# Shaping a minibinder against a phosphoesterase

The target is a phosphoesterase from Pseudomonadota.

Target sequence: MMFRIGVISDTHGLLRSEAERGLTGVDHIIHAGDMGRPEIVDALRRIAPVTAVRGNVDSGKWARDYPDTKLVRLAGKSIYVLHDLKTLKTDLGAGFDVIVSGHSHVPKIDTVGGILYLNPGSAGPRRFKLPITFATLELTPDGMRPEIHDLGGE

Starting binder: QTLVEALRELGYSEHEAEIIAFYVEYRGLDVDDVKRIARASRNERDFNKRFEAYEDEVDRANQ

Structure prediction before any mutation:
């Protein structure tokens, strides 16, 4: 049995139609912060249930509905979500299967000490020559399969 | 001096300087080259121009 998680971050008020299409059919969506506007989450919720955390630009009354960090359990895996990996408390990392973060706008998949670190990169406006990306995380009894998806374009 | 510190002296915010440092790592660019560019630059606009030229040079060398 497969459980697919869409992972998106650093939208900064822009939800590209390509990202919406790429997320269609996932079982859950994680937004790792810097949503930029509450309408981003509203749009993502039309696709799947959403877990979201605050990022650097998420301020104002609407942002109070979102935590700085979130632990979710999906398909038997513990997934910890925060925006800036630098703020991870050292002792918290030991108990999780996956840590999802954003902030850097750099997509990255790395396994350290049995923990999967996943940054989907930025799906928002282009910065430098960075790709515009989101990720998927497939959870099966056999393991976890993260993948970065390049949205292309400008 | 770190790259982030050099960039902040040019006028970048800490947040922007951190993103640039992450980007340098992502591209596999030589941090010392980028530090030299930052130290030679007068401001953010000057750095942006010099850095773009440096990237173009690196891209050409990799062809």
């Amino acid at each position: 049995m497969m459980f697919r998680i869409g992972v998106i971050s650093d939208t900064h008020g822009l939800l590209r139609s390509e990202a919406e299409r790429g997320l269609t059919g996932v079982d859950h969506i994680i937004h790792a912060g810097d949503m930029g506007r509450p309408e981003i989450v509203d749009a993502l919720r039309r696709i799947a249930p959403v877990t979201a955390v605050r990022g650097n630009v998420d301020s104002g009354k609407w942002a109070r509905d979102y935590p700085d960090t979130k632990l979710v359990r999906l398909a038997g895996k513990s997934i910890y979500v925060l925006h800036d990996l630098k703020t991870l408390k050292t002792d918290l990392g030991a108990g999780f299967d996956v840590i999802v973060s954003g902030h850097s706008h750099v997509p990255k998949i790395d396994t350290v000490g049995g923990i999967l670190y996943l940054n989907p990169g930025s799906a928002g406006p282009r910065r430098f020559k960075l790709p515009i990306t989101f990720a998927t995380l497939e959870l099966t009894p056999d393991g976890m399969r993260p993948e970065i998806h390049d949205l292309g374009g400008e | 001096q770190t790259l982030v510190e050099a960039l902040r002296e040019l006028g970048y915010s800490e947040h922007e300087a951190e993103i640039i440092a992450f980007y340098v790592e992502y591209r596999g660019l030589d941090v010392d080259d980028v530090k030299r560019i930052a130290r030679a630059s007068r401001n953010e606009r000057d750095f942006n121009k010099r850095f773009e030229a440096y990237e173009d040079e690196v891209d050409r060398a990799n062809q």

All structures and binding effects described here are computed predictions, not measurements.

## Along the binder's helix 2

The first variant combines I20V, Y26F and D59Y. Binder I20 rests on target F128, Y26 lies against target V106, L130 and P131, and D59 forms a salt bridge with target K129. The combination is predicted to weaken binding, so the starting design remains the baseline. No reliable pose emerges, and the lost methyl group, hydroxyl or charge could each be responsible.

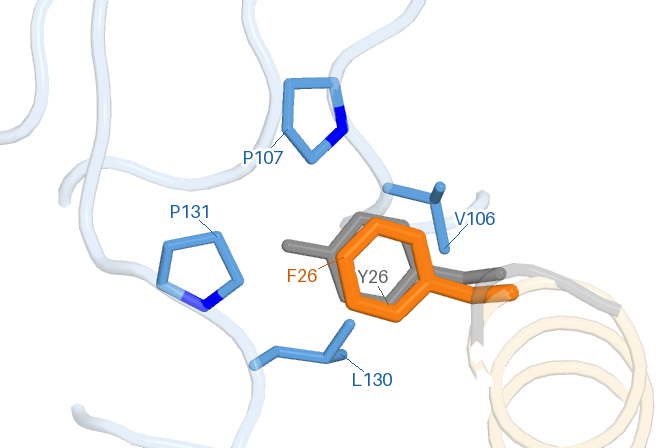
Y26F, with the old side chain in gray, the new one in orange and target V106, P107, L130 and P131 in blue. Each close-up shows one of several predicted models, with close polar atoms joined by dashes; some don't hold up in repeat predictions, and the text doesn't count them.

Y26E replaces the same tyrosine, while R27E reverses a positive charge near target K129. The pair is predicted to destabilize the complex severely, leaving no trustworthy contacts. An acid might suit the lysine, but probably cannot make up for placing a charge on the tyrosine's nonpolar patch.

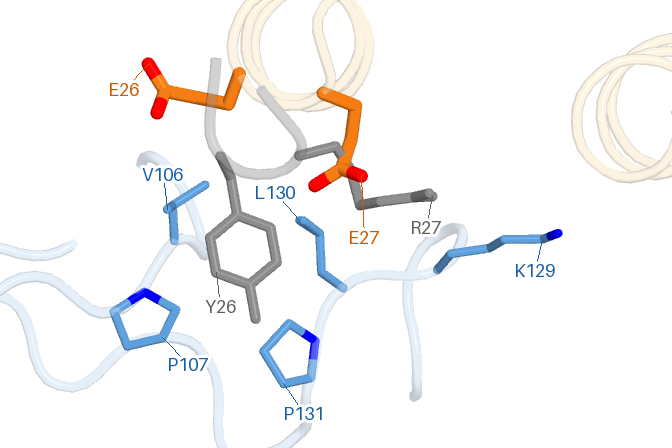
Y26E and R27E with target V106, K129, L130 and P131.

E16Y, I19K and R27V change the salt-bridge partner of target R127, an isoleucine grazing target H103, S104, H105, R127 and F128, and the arginine near target K129. Predicted binding is much weaker, with no dependable pose. Removing an acid and adding a lysine beside target R127 may turn attraction into repulsion.

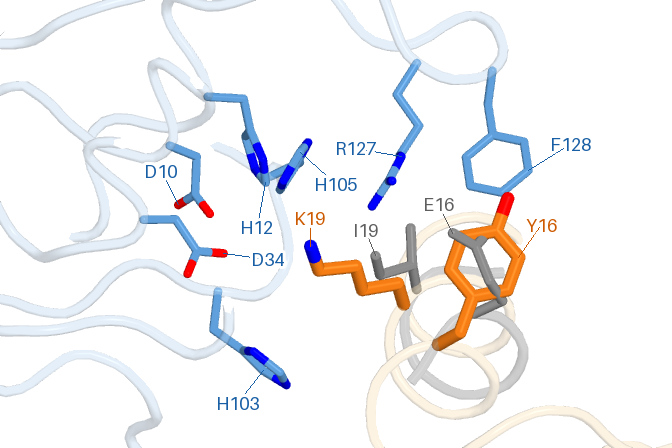
I19K and E16Y with target H103, H105, R127 and F128.

E18Y comes with D59Q. Binder E18 pairs with target K86 and hydrogen-bonds to target H103, though it sits near the target's acidic D84; binder D59 pairs with target K129. The variant is predicted to weaken binding. Its placement is uncertain, but losing the partners of both lysines is a plausible cause.

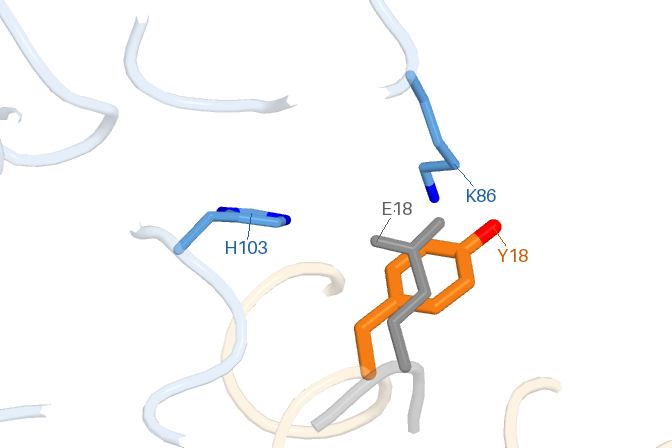
E18Y with target K86 and H103.

H15D alone replaces a histidine lying against target N56 and H103. It is predicted to strengthen binding and enters the baseline. The aspartate keeps both contacts and adds hydrogen bonds to them, while binder I19 settles against target H105. These gains appear to outweigh any repulsion from nearby target D34.

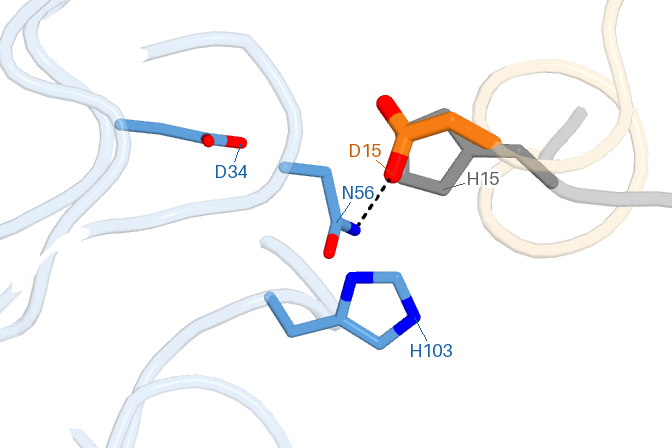
H15D with target D34, N56 and H103.

## The binder's helix 4 and target F128 and K129

Y12F, N48Y and K49R arrive together. Binder N48 only brushes target F128, and binder Y12 and K49 make no lasting target contact. The set is predicted to stabilize the complex, and all three mutations are kept. Y48 now presses against target F128, while binder F12 and R49 stay off the interface. Contact between aromatic rings is an appealing explanation, although N48Y is not tested alone.

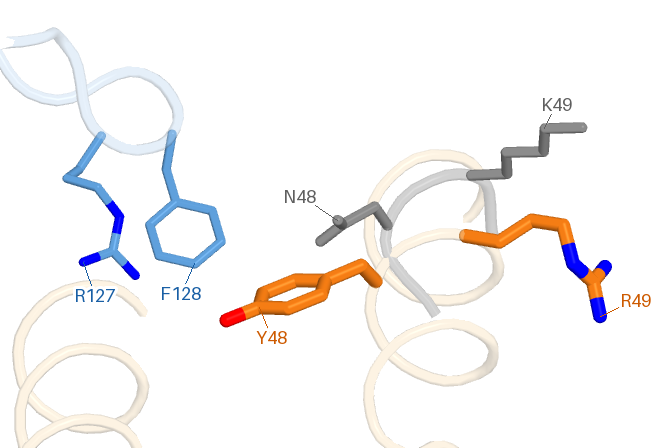
N48Y and K49R with target R127 and F128.

E55D shortens an acid that just reaches target K129. Predicted binding is essentially unchanged, and the baseline keeps E55. Binder D55 and D59 both gain close contact with the lysine, a reminder that added contacts need not improve a design.

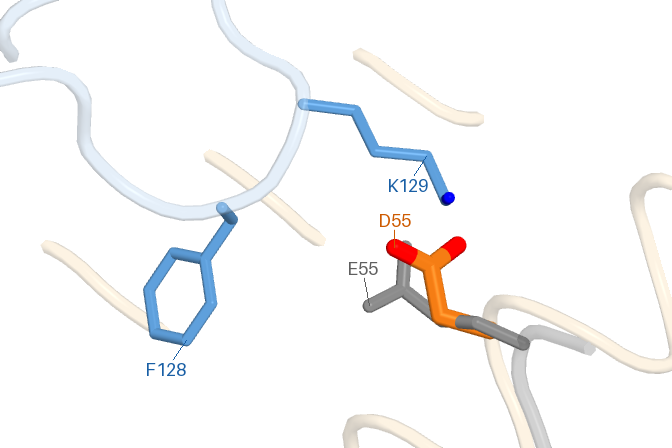
E55D with target F128 and K129.

E18A removes the acid engaging target K86 and H103, F51V removes a ring resting on target F128, and E55Q neutralizes the acid near target K129. Together they are predicted to weaken binding greatly. The binder has no convincing placement, perhaps because it loses polar and nonpolar anchors at once.

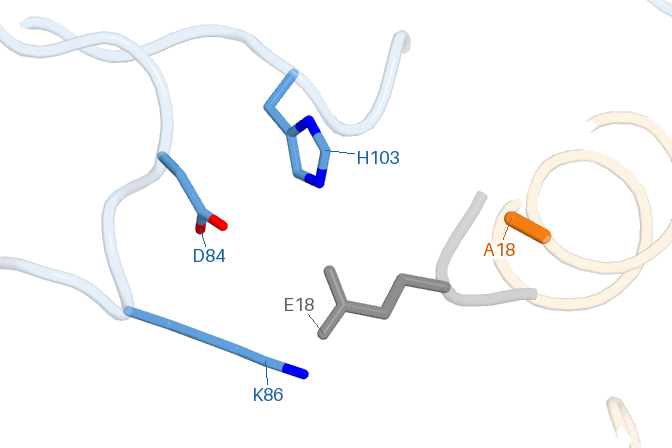
E18A with target D84, K86 and H103.

## From target N56 and H103 across to F128

D15T alters the aspartate touching target N56 and H103, and I20Y enlarges a side chain against target F128. The modelled complex is far less stable. The binder shifts, neither new residue holds a contact, binder E16 loses target R127, and binder Y48 and F51 leave target F128. Tyrosine may be too bulky here, though threonine could also contribute.

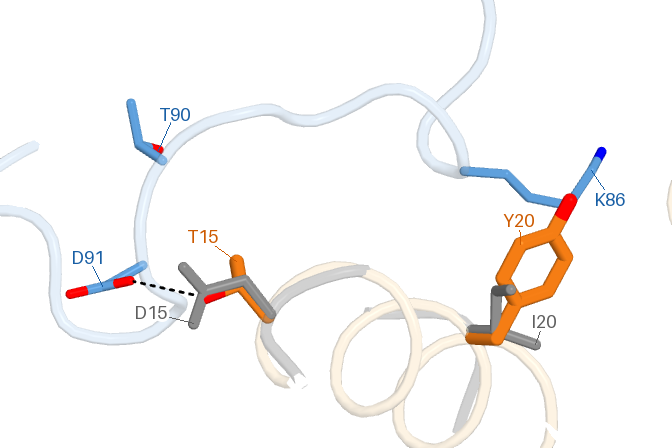
D15T and I20Y, with the old binder laid onto the new pose, and target K86, T90 and D91.

I19D and Y48E put acids in place of the isoleucine skimming target H103 through H105 and R127, and the tyrosine on target F128. A steep drop in binding is predicted, and the pose is unresolved. Despite the positive charges nearby, one or both positions probably need nonpolar surface, since burying a carboxylate strips it of water.

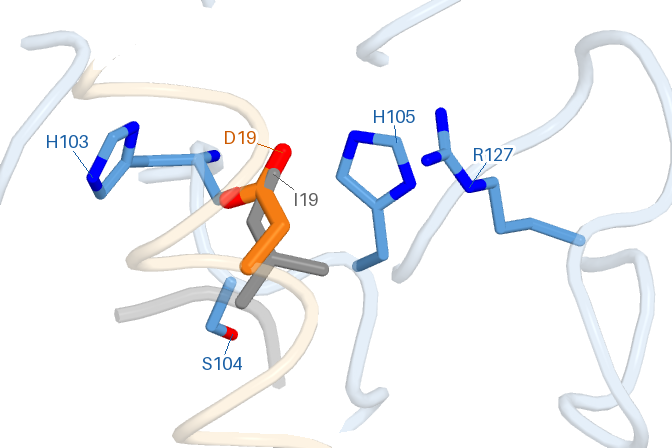
I19D with target H103, S104, H105 and R127.

E16Y and E18Q remove the charges paired with target R127 and K86. Alongside them, Y23W replaces a tyrosine that lies across target F128, K129 and L130 and hydrogen-bonds to that lysine's backbone. The trio is predicted to destabilize the complex markedly. Without a credible pose, the lost salt bridges and a larger ring lacking the hydroxyl all remain suspects.

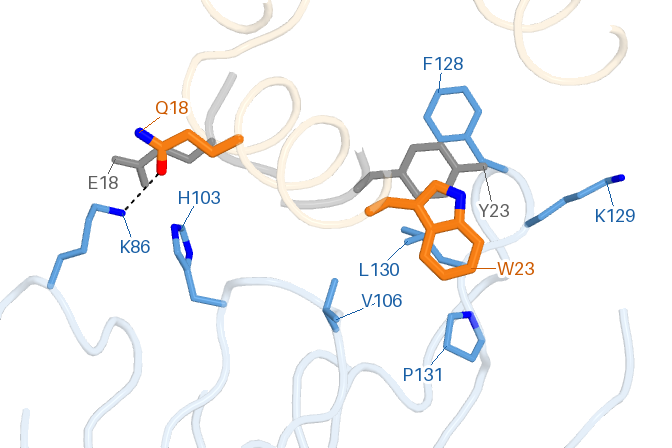
Y23W and E18Q with target K86, H103, F128, K129 and L130.

D15Y, F22I and Y23L change the aspartate at target N56 and H103, the phenylalanine on target S104, and the tyrosine spanning target F128 through L130. Binding is predicted to be far weaker, and no clear arrangement appears. Crowding at binder position 15, or loss of the ring and hydroxyl at position 23, could explain it.

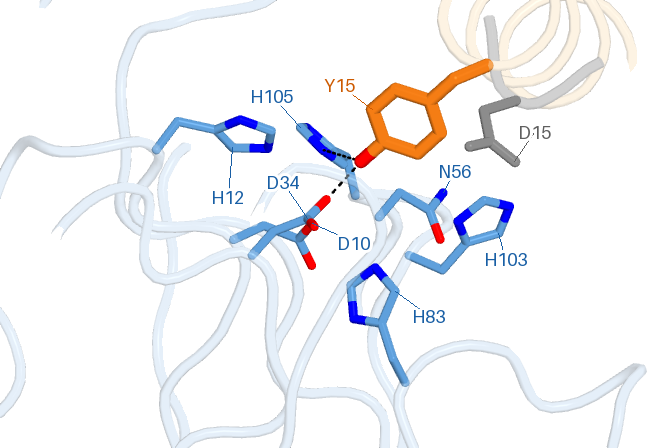
D15Y with target D34, N56, H83, H103 and H105.

D15S shrinks the residue at target N56 and H103, while F51V shrinks one on target F128. This pair is predicted to weaken binding sharply. Serine still hydrogen-bonds to target N56 but loses the aspartate's snug fit, and valine makes no stable contact. Either gap may matter; keeping the hydrogen bond is not enough.

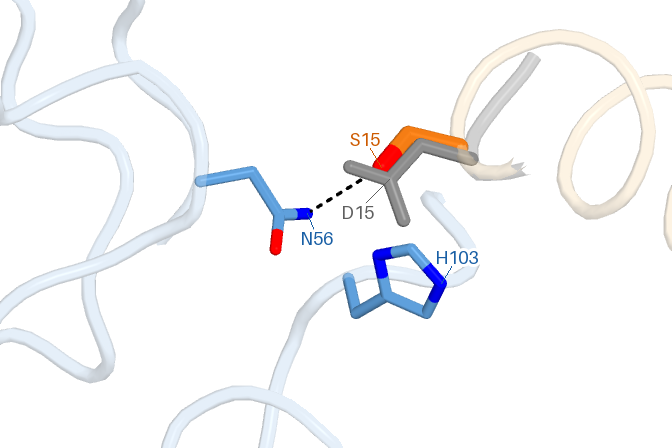
D15S with target N56 and H103.

## The middle of helix 2 and the target's H103 loop

I19L reshapes the side chain lightly touching target H103 through H105 and R127, and E55D returns beside target K129. The pair is predicted to strengthen binding, and both join the baseline. L19 fits against target H105 and R127, and D55 against target K129, while target H103 gains contact with binder F22 and loses it with binder D15. Since E55D alone makes little difference, leucine's different branching is the likelier source of the gain.

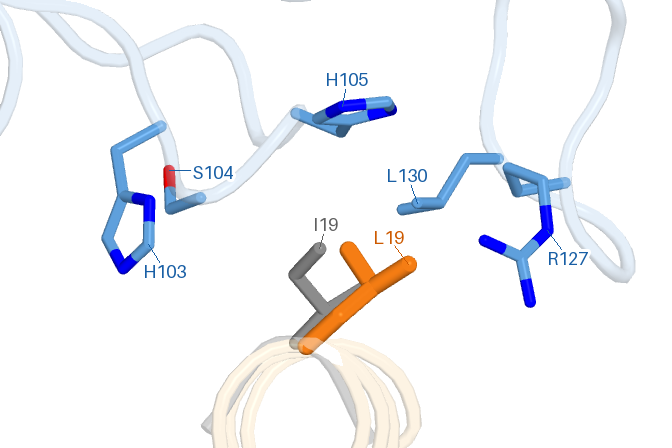
I19L with target H103, S104, H105 and R127.

E18D shortens the acid at target K86 and H103, F22I replaces the ring on target H103 and S104, and Y23Q replaces the ring across target F128 through L130. The complex is predicted to be much less stable, with no reliable geometry. Glutamine may be unable to supply tyrosine's broad, flat surface, but the three effects cannot be separated.

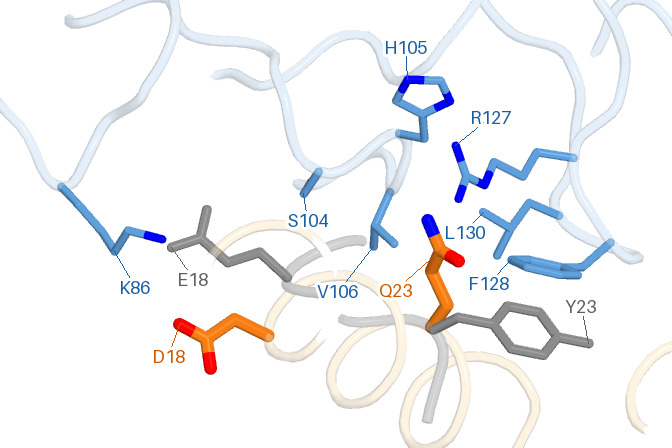
Y23Q and E18D with target K86, S104, F128 and L130.

E18D next accompanies F22A and L29F. The baseline's E18 engages target K86 and H103, its F22 touches target H103 and S104, and its loop residue L29 has no persistent target contact. The set is predicted to stabilize the complex and is carried forward. D18 retains the salt bridge and hydrogen bond and nestles against target H103, while A22 still touches target S104. Binder D15 regains target H103, L19 reaches target F128, and D55 forms a salt bridge with target K129. Smaller side chains may let the helix seat more closely, though no single mutation can take the credit.

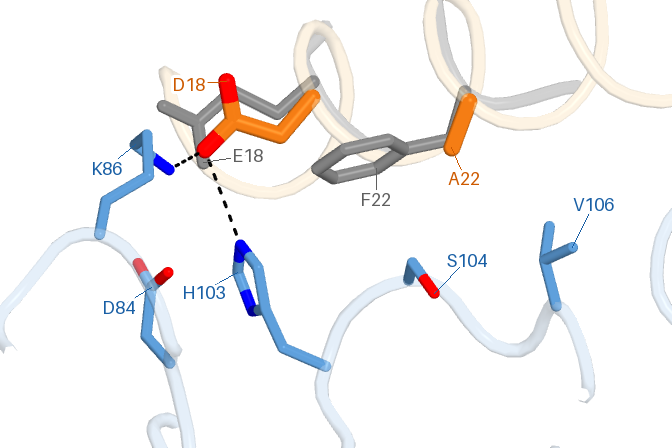
E18D and F22A with target D84, K86, H103 and S104.

## The whole interface

The best design carries Y12F, H15D, E18D, I19L, F22A, L29F, N48Y, K49R and E55D. It is predicted to bind far more strongly than the start, and its interface is modelled with confidence.

Final binder: QTLVEALRELGFSEDEADLIAAYVEYRGFDVDDVKRIARASRNERDFYRRFEAYDDEVDRANQ

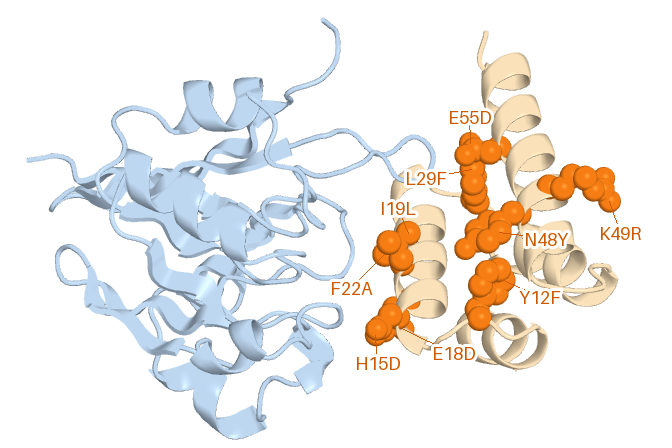
The final complex, with the target in pale blue, the binder in pale orange and mutated side chains as orange spheres.

The predictions favor a nonpolar center flanked by acids. Binder L19, I20, Y23, Y48 and F51 surround target F128 with aliphatic and aromatic surface, Y23 also hydrogen-bonds to the target backbone, and Y26 covers target V106, L130 and P131. Alanine suffices at binder position 22, at least alongside D18 and F29.

Around this center, they favor binder D15 at target N56 and H103, an acid at binder position 18 for target K86, E16 for target R127, and D55, D56 and D59 for target K129.

They disfavor charges at binder positions 19, 26 and 48, large rings at 15 and 20, replacing Y23 or F51, and neutralizing the acids at 15, 16, 18 and 59. Those warnings all come from combined mutations, so each is less certain individually than the overall pattern.